Engineer: The target is an ASCH domain-containing protein from Planomonospora. Its site is mostly loops, with a helix alongside, and the binder is a 64-residue minibinder.

Target: MRYPALMQQAKMITVKQPWAWAIIHGDPEKPHGRKDIENRSWDPRYTGTLLIHAGKSTDQRGYDKLAELGIPAPYDLEFGVILGSVELVDVVRGHPSPWANPHTRNWVLTEPTPATRLLEVRGNQGLLAPPPDWRRAFTDTDPETKTIFDLLASPIRAPRHVFK

Starting binder: VRERERSGSPEDRRRADELLARMDAEGDDAGESPLARYRREARALHALNQELYRRREARDARRQ

Folding the sequences together gives this model.
Amino acid sequence: MRYPALMQQAKMITVKQPWAWAIIHGDPEKPHGRKDIENRSWDPRYTGTLLIHAGKSTDQRGYDKLAELGIPAPYDLEFGVILGSVELVDVVRGHPSPWANPHTRNWVLTEPTPATRLLEVRGNQGLLAPPPDWRRAFTDTDPETKTIFDLLASPIRAPRHVFK
Amino acid sequence: VRERERSGSPEDRRRADELLARMDAEGDDAGESPLARYRREARALHALNQELYRRREARDARRQ
């Protein structure tokens, strides 16, 4: 139980905002309110822990997608940091998620976990080896007690809901 | 790897909330549809996010 996180390997990808925010945070109260598909033209040849690095660039099409899905736009984005992790569990085509692009491979993402400490990392293309100390992004949280209220009171704020 | 402070200071949040409250009021006065409201506010938040990031980056550069 306690040791799997210390022994796990991880890969990392750089994702433009607001897509990276949508993967890790999104609107958890809405069906498909988190981006559960990463659309890439290539096969990562990997399943397992995938760190989501928020790049310094912005993709405006992400806001169009958030509007389409009725997800509130964020106003406290992070750039150039490991934002959190997911589990990459499958790579398919034609996934039914509203986040899926039918013309690309669909990387199926689960278990979004926000980073509790923001590590400044340079991004790059492709599937990356994370910095050796990447676990620091997740280990400052007091592991002794966690409740649903502790999880809801995370220092990572939910975005303001602006769509009615 | 260097650790960075979180964005979204109390001042930054207050600025965003004030901006959105004003835009909500303007939209209410104009009879703005929910989708038009979303698009207009999302553009404003996008610009604010980028401005705040640029200011933090410039501040960090001066500390070096």

How do they meet?

Analyst: Every structure and binding outcome here comes from prediction, and none from measurement. The binder's opening loop pairs with the backbone of target L118 and E120, helix 1 touches target Y75 and R160, and helix 2 lies across target Y63 and the Y75 loop.

Engineer: With the start as the running best, what does A47→P do in helix 2?

Analyst: Computed binding goes down sharply. A47 has no stable contact with the target, yet the mutant cannot be placed reliably. Proline lacks a backbone NH and probably disrupts the helix between the binder's interface residues H46 and N49.

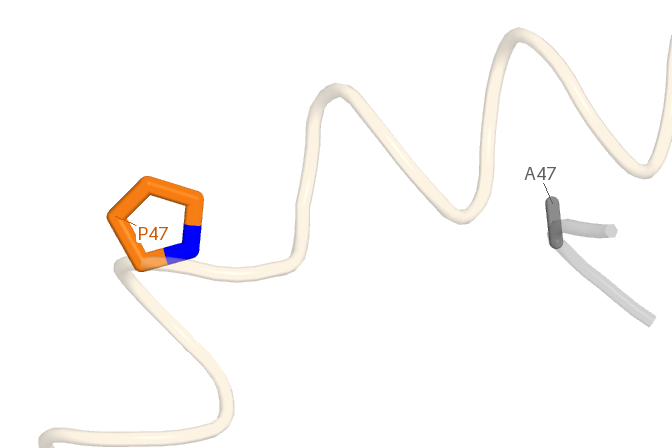
A47→P overlaid on the earlier pose, with the old side chain gray and the new one orange; target residues, blue elsewhere, are too distant to appear. Dashes in these pictures mark polar contacts in a single prediction; only those that persist from model to model count as bonds in the text.

Engineer: And R6→P, in the opening loop?

Analyst: It is predicted to impair binding. R6 hydrogen bonds to the backbone of target A115 and T116 and rests against L118. Proline keeps L118 and reaches target I148, but it cannot donate those bonds, which may outweigh the added nonpolar contact.

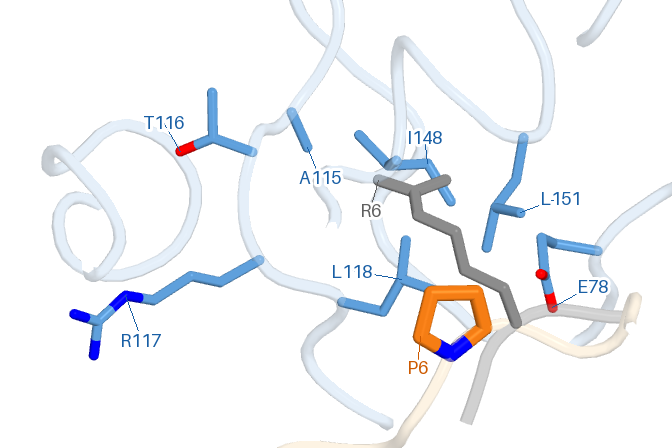
R6→P beside target A115, T116, L118 and I148.

Engineer: What about E3→I + R6→P, both in that loop?

Analyst: The pair is computed to be unfavorable. Position 3 trades its salt bridge with target R117 for packing against R117, L119 and R136. Proline again gives up the arginine's hydrogen bonds, and the isoleucine evidently does not make up for that substitution.

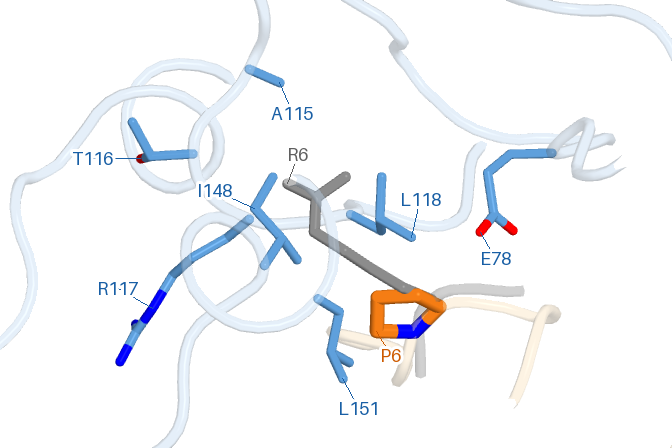
R6→P in the double mutant, with target L118, I148 and L151.

Engineer: How does D24→W fare in helix 1?

Analyst: Computed binding goes down. The aspartate forms a salt bridge with target R160, whereas tryptophan finds no lasting partner. Binder Y38 also loses its hydrogen bond to the target's I71 backbone, so the cost may extend beyond the missing charge.

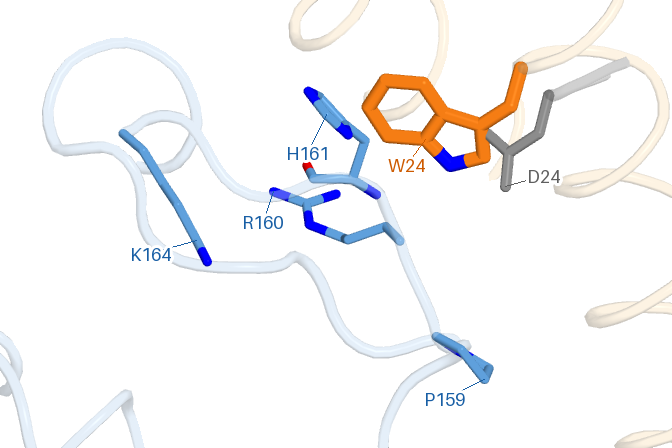
D24→W near target P159, R160 and H161.

Engineer: What happens with E5→I + Y38→F, in the loop and helix 2?

Analyst: They are predicted to impair binding severely, leaving no dependable pose. E5 only grazes target L118, while Y38 nestles against target L66, A67, V162 and F163 and bonds to the I71 backbone. Phenylalanine lacks the hydroxyl for that bond, a plausible cause, though neither substitution is tested alone.

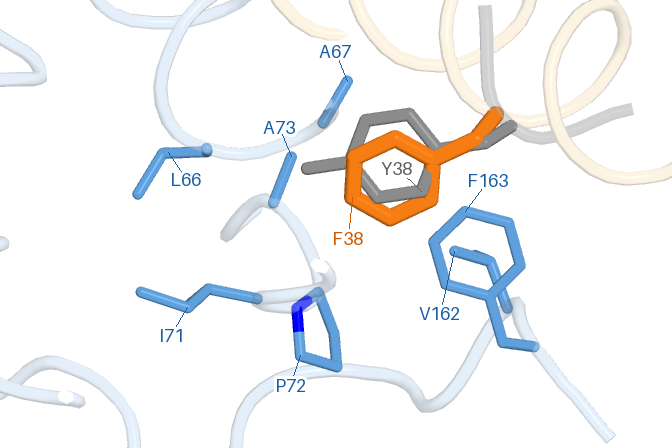
Y38→F among target L66, A67, I71, V162 and F163.

Engineer: And E3→I + E41→I + Q50→E, the latter two in helix 2?

Analyst: This mutant is computed to be unfavorable. I3 again lies against target R117, L119 and R136, I41 gains contact with target V162, and position 50 stays marginal. However, binder V1 loses its bond to target D133, and binder E57 its salt bridge with target K56. The extra packing apparently does not compensate.

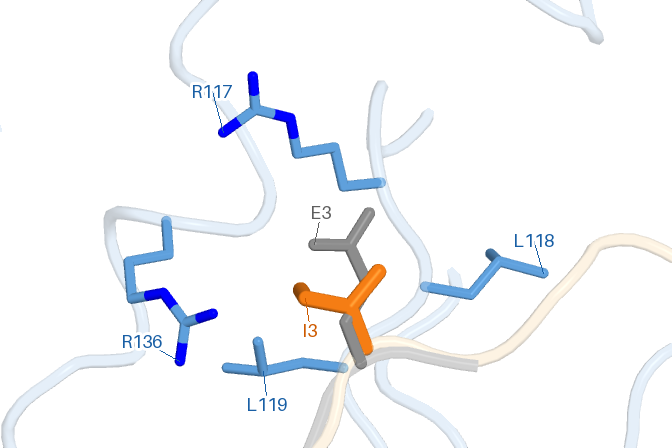
E3→I with target R117, L119 and R136.

Engineer: What of R4→L + S7→E + L20→N, spanning the loop and helix 1?

Analyst: Computed binding falls steeply, and the placement becomes uncertain. R4 pairs with target E120 and bonds to the F79 backbone, S7 bonds to target D76, L77 and E78, and L20 touches target R160. Leucine cannot replace arginine's polar side-chain contacts, and glutamate may be repelled by the acidic loop, but their effects cannot be separated.

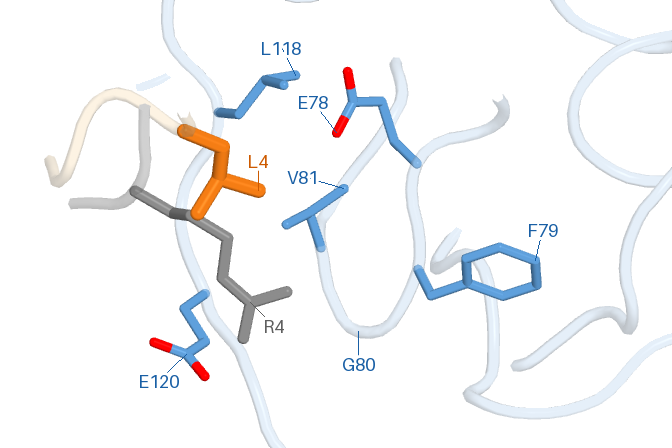
R4→L near target F79, V81, L118 and E120.

Engineer: How about E3→G + S7→E + Y38→E?

Analyst: That combination is computed to be strongly unfavorable, with no trustworthy pose. Glycine removes the salt bridge to target R117, position 7 again brings an acid toward target D76 and E78, and a charge replaces Y38's ring in a nonpolar patch. Any of these could contribute.

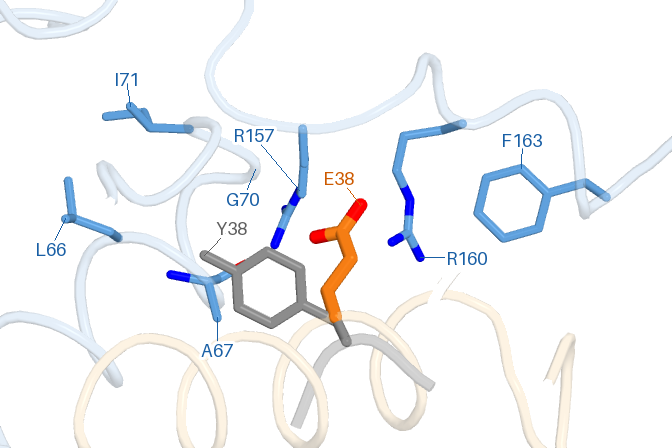
Y38→E beside target L66, A67, I71 and F163.

Engineer: And E3→M + A16→F + D24→W?

Analyst: Computed binding drops a long way, and no clear arrangement emerges. The acids that pair with target R117 and R160 are both gone. A16, in helix 1, sits against target Y75, where phenylalanine may be too bulky, although this mutant does not isolate that effect.

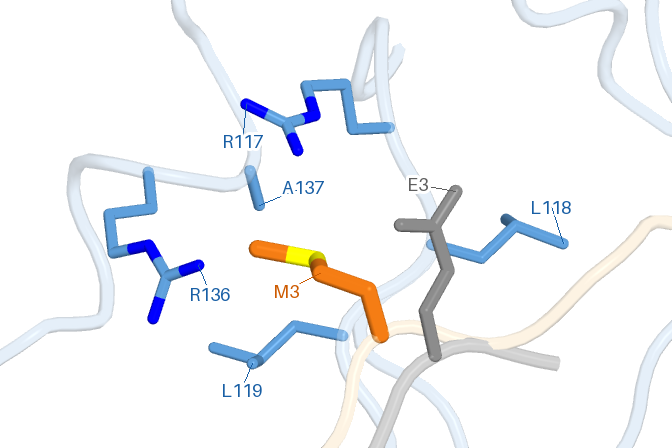
E3→M near target R117, L119 and R136.

Engineer: What does E57→R do, late in helix 2?

Analyst: It is predicted to impair binding. Glutamate pairs with target K56, while arginine puts a like charge near that lysine and pairs with target E120 instead. Binder R2 loses its own salt bridge to E120, suggesting that the new arginine competes with an existing contact.

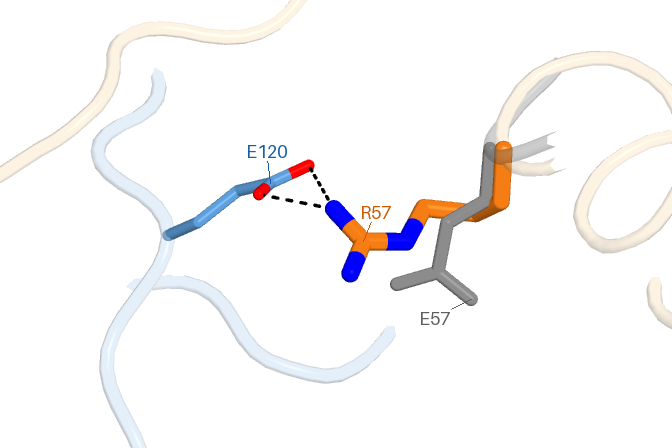
E57→R and target E120, with the old binder overlaid on the new pose.

Engineer: And N49→K, in the middle of that helix?

Analyst: It is computed to be highly unfavorable. N49 fits against target Y75 and L77 and hydrogen bonds to the backbone of P74, D76 and L77. With lysine, the binder has no settled position. A long, charged side chain probably cannot reproduce the compact amide's bonding geometry.

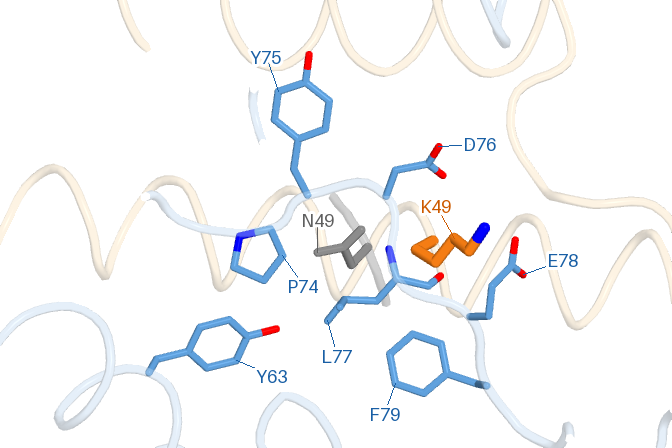
N49→K at the target loop containing P74, Y75, D76 and L77.

Engineer: What about S7→A + R13→E?

Analyst: Computed binding goes down, and the pose is uncertain. Alanine lacks the hydroxyl that S7 offers the target's D76 to E78 stretch. R13, in helix 1, leans on target Y75, and glutamate there adds negative charge near an acidic loop. Either change might be responsible.

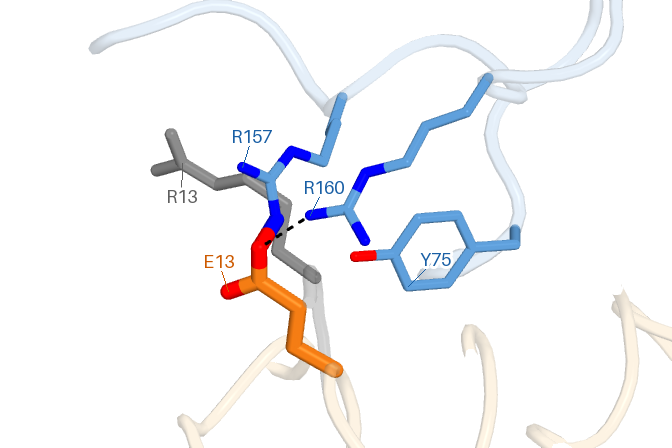
R13→E with target Y75, R157 and R160.

Engineer: The running best is still the start. How does E3→I + Y53→K + R56→S compare?

Analyst: It is predicted to improve binding greatly, and all three substitutions are carried forward. I3 exchanges the salt bridge with target R117 for packing against R117, L119 and R136. In helix 2, Y53's contacts with target K56 and F79 give way to a lysine salt bridge with target E78, and S56 drops the arginine's glancing contacts. The pose shifts, and binder V1 loses bonds to target D133 and R136. Lysine plausibly suits the acidic loop, but no substitution can take sole credit, and I3 also occurs in unfavorable mutants.

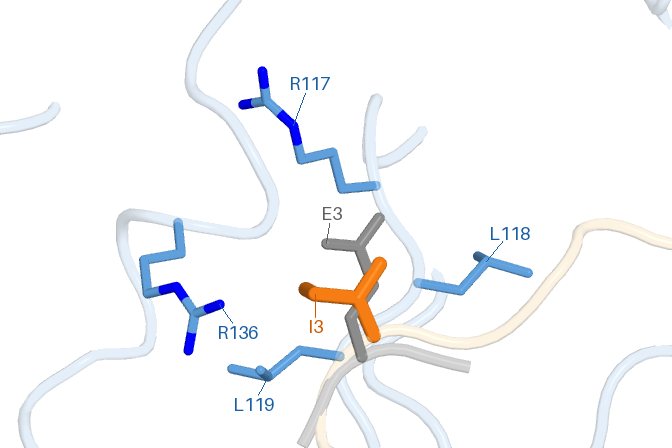
E3→I alongside target R117, L118, L119 and R136.

Engineer: On that running best, what does L45→M do in helix 2?

Analyst: Computed binding goes up, so M45 is kept. Both side chains touch target A73 and Y75, so the partners alone do not explain the gain, though flexible methionine may fit more comfortably. Elsewhere, binder S7 gains a bond to the target's L77 backbone, and binder Y38 switches its hydrogen bond from target I71 to G70.

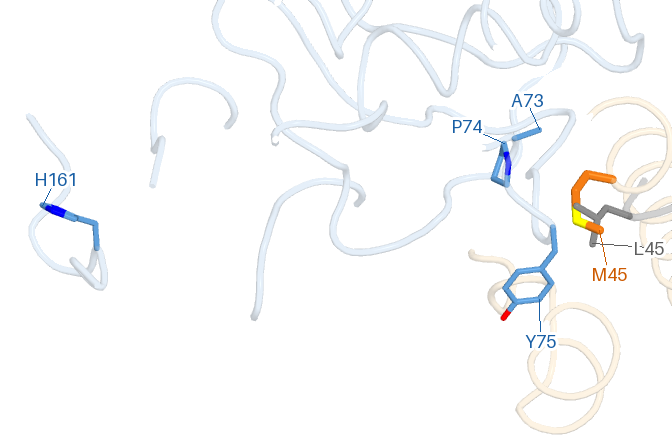
L45→M beside target A73, P74 and Y75.

Engineer: And S9→T + Y38→Q?

Analyst: Together they are predicted to impair binding heavily, and neither is kept. Loop position 9 loses a faint contact with target Y75. Y38 covers target A67, G70, I71 and P72, whereas glutamine touches and bonds to A67 alone. The binder moves, and its R6 and R13 gain salt bridges with target D76. The missing ring is the likelier cause of the decline, though it is not isolated.

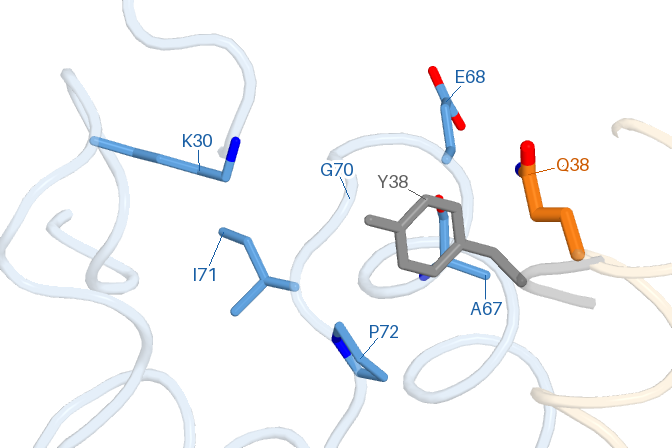
Y38→Q near target A67, G70, I71 and P72.

Engineer: What happens with R4→H + R6→Q + H46→I?

Analyst: Computed binding goes far down, without a reliable pose, so the running best stands. The loop loses the arginines that reach target E120 and the backbone of F79, A115 and T116. In helix 2, H46 bonds to target T58 and Q60, which isoleucine's side chain cannot do. Separate anchors probably suffer at once.

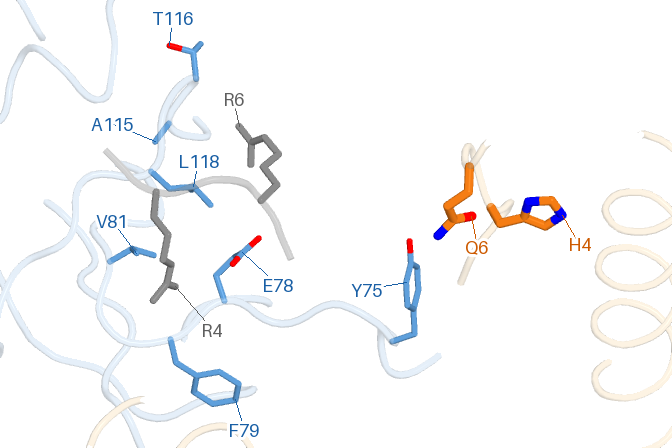
R4→H + R6→Q overlaid on the earlier pose, with target F79, V81, A115, T116 and L118.

Engineer: And G8→A + L52→I, in the loop and helix 2?

Analyst: The pair is computed to be favorable and joins the running best. G8 only skims target Y75 and D76, while alanine settles against D76. Position 52 touches target Y75 before and after. Binder R6 and S7 lose bonds to the backbone of target A115 and L77, respectively. The added methyl may steady the loop, or isoleucine may fit the ring better.

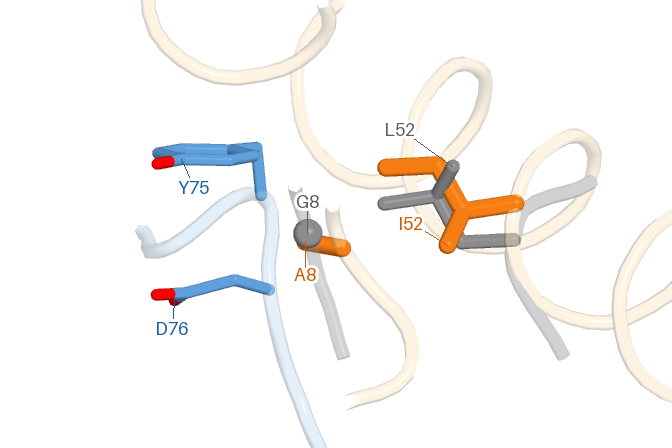
G8→A + L52→I with target Y75 and D76.

Engineer: Which design comes out best overall?

Analyst: The one carrying E3→I + G8→A + L45→M + L52→I + Y53→K + R56→S. Its predicted binding is far better than the start's, and its interface is modelled with confidence.

Final binder: VRIRERSASPEDRRRADELLARMDAEGDDAGESPLARYRREARAMHALNQEIKRRSEARDARRQ

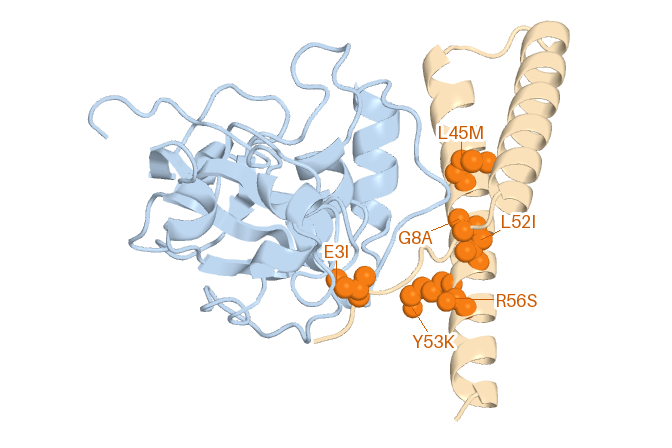
The final complex, with the target pale blue, the binder pale orange and side chains that differ from the start as orange spheres.

Engineer: So what does this target want from a binder?

Analyst: The predictions favor an opening loop that pairs with the backbone of target L118 and E120, with arginines at binder positions 2 and 4 for E120, arginine over proline at 6, and a small hydrogen-bonding serine at 7. On helix 2, they favor tyrosine at 38 against target A67 to P72, histidine at 46 by target Q60 and Y63, and asparagine at 49 for the Y75 loop's backbone. Nonpolar binder residues A16, M45, L48 and I52 gather around target Y75.

Single substitutions support R6, D24, M45, N49 and E57, while I3, A8, I52, K53 and S56 are favored only in combination. K53 ends up against target F79, so its salt bridge may be dispensable. The predictions argue against proline within helix 2, lysine at 49 and charge reversal at 57. Less directly, they disfavor acids facing target D76 and E78, and replacing the binder's R4, Y38 or H46.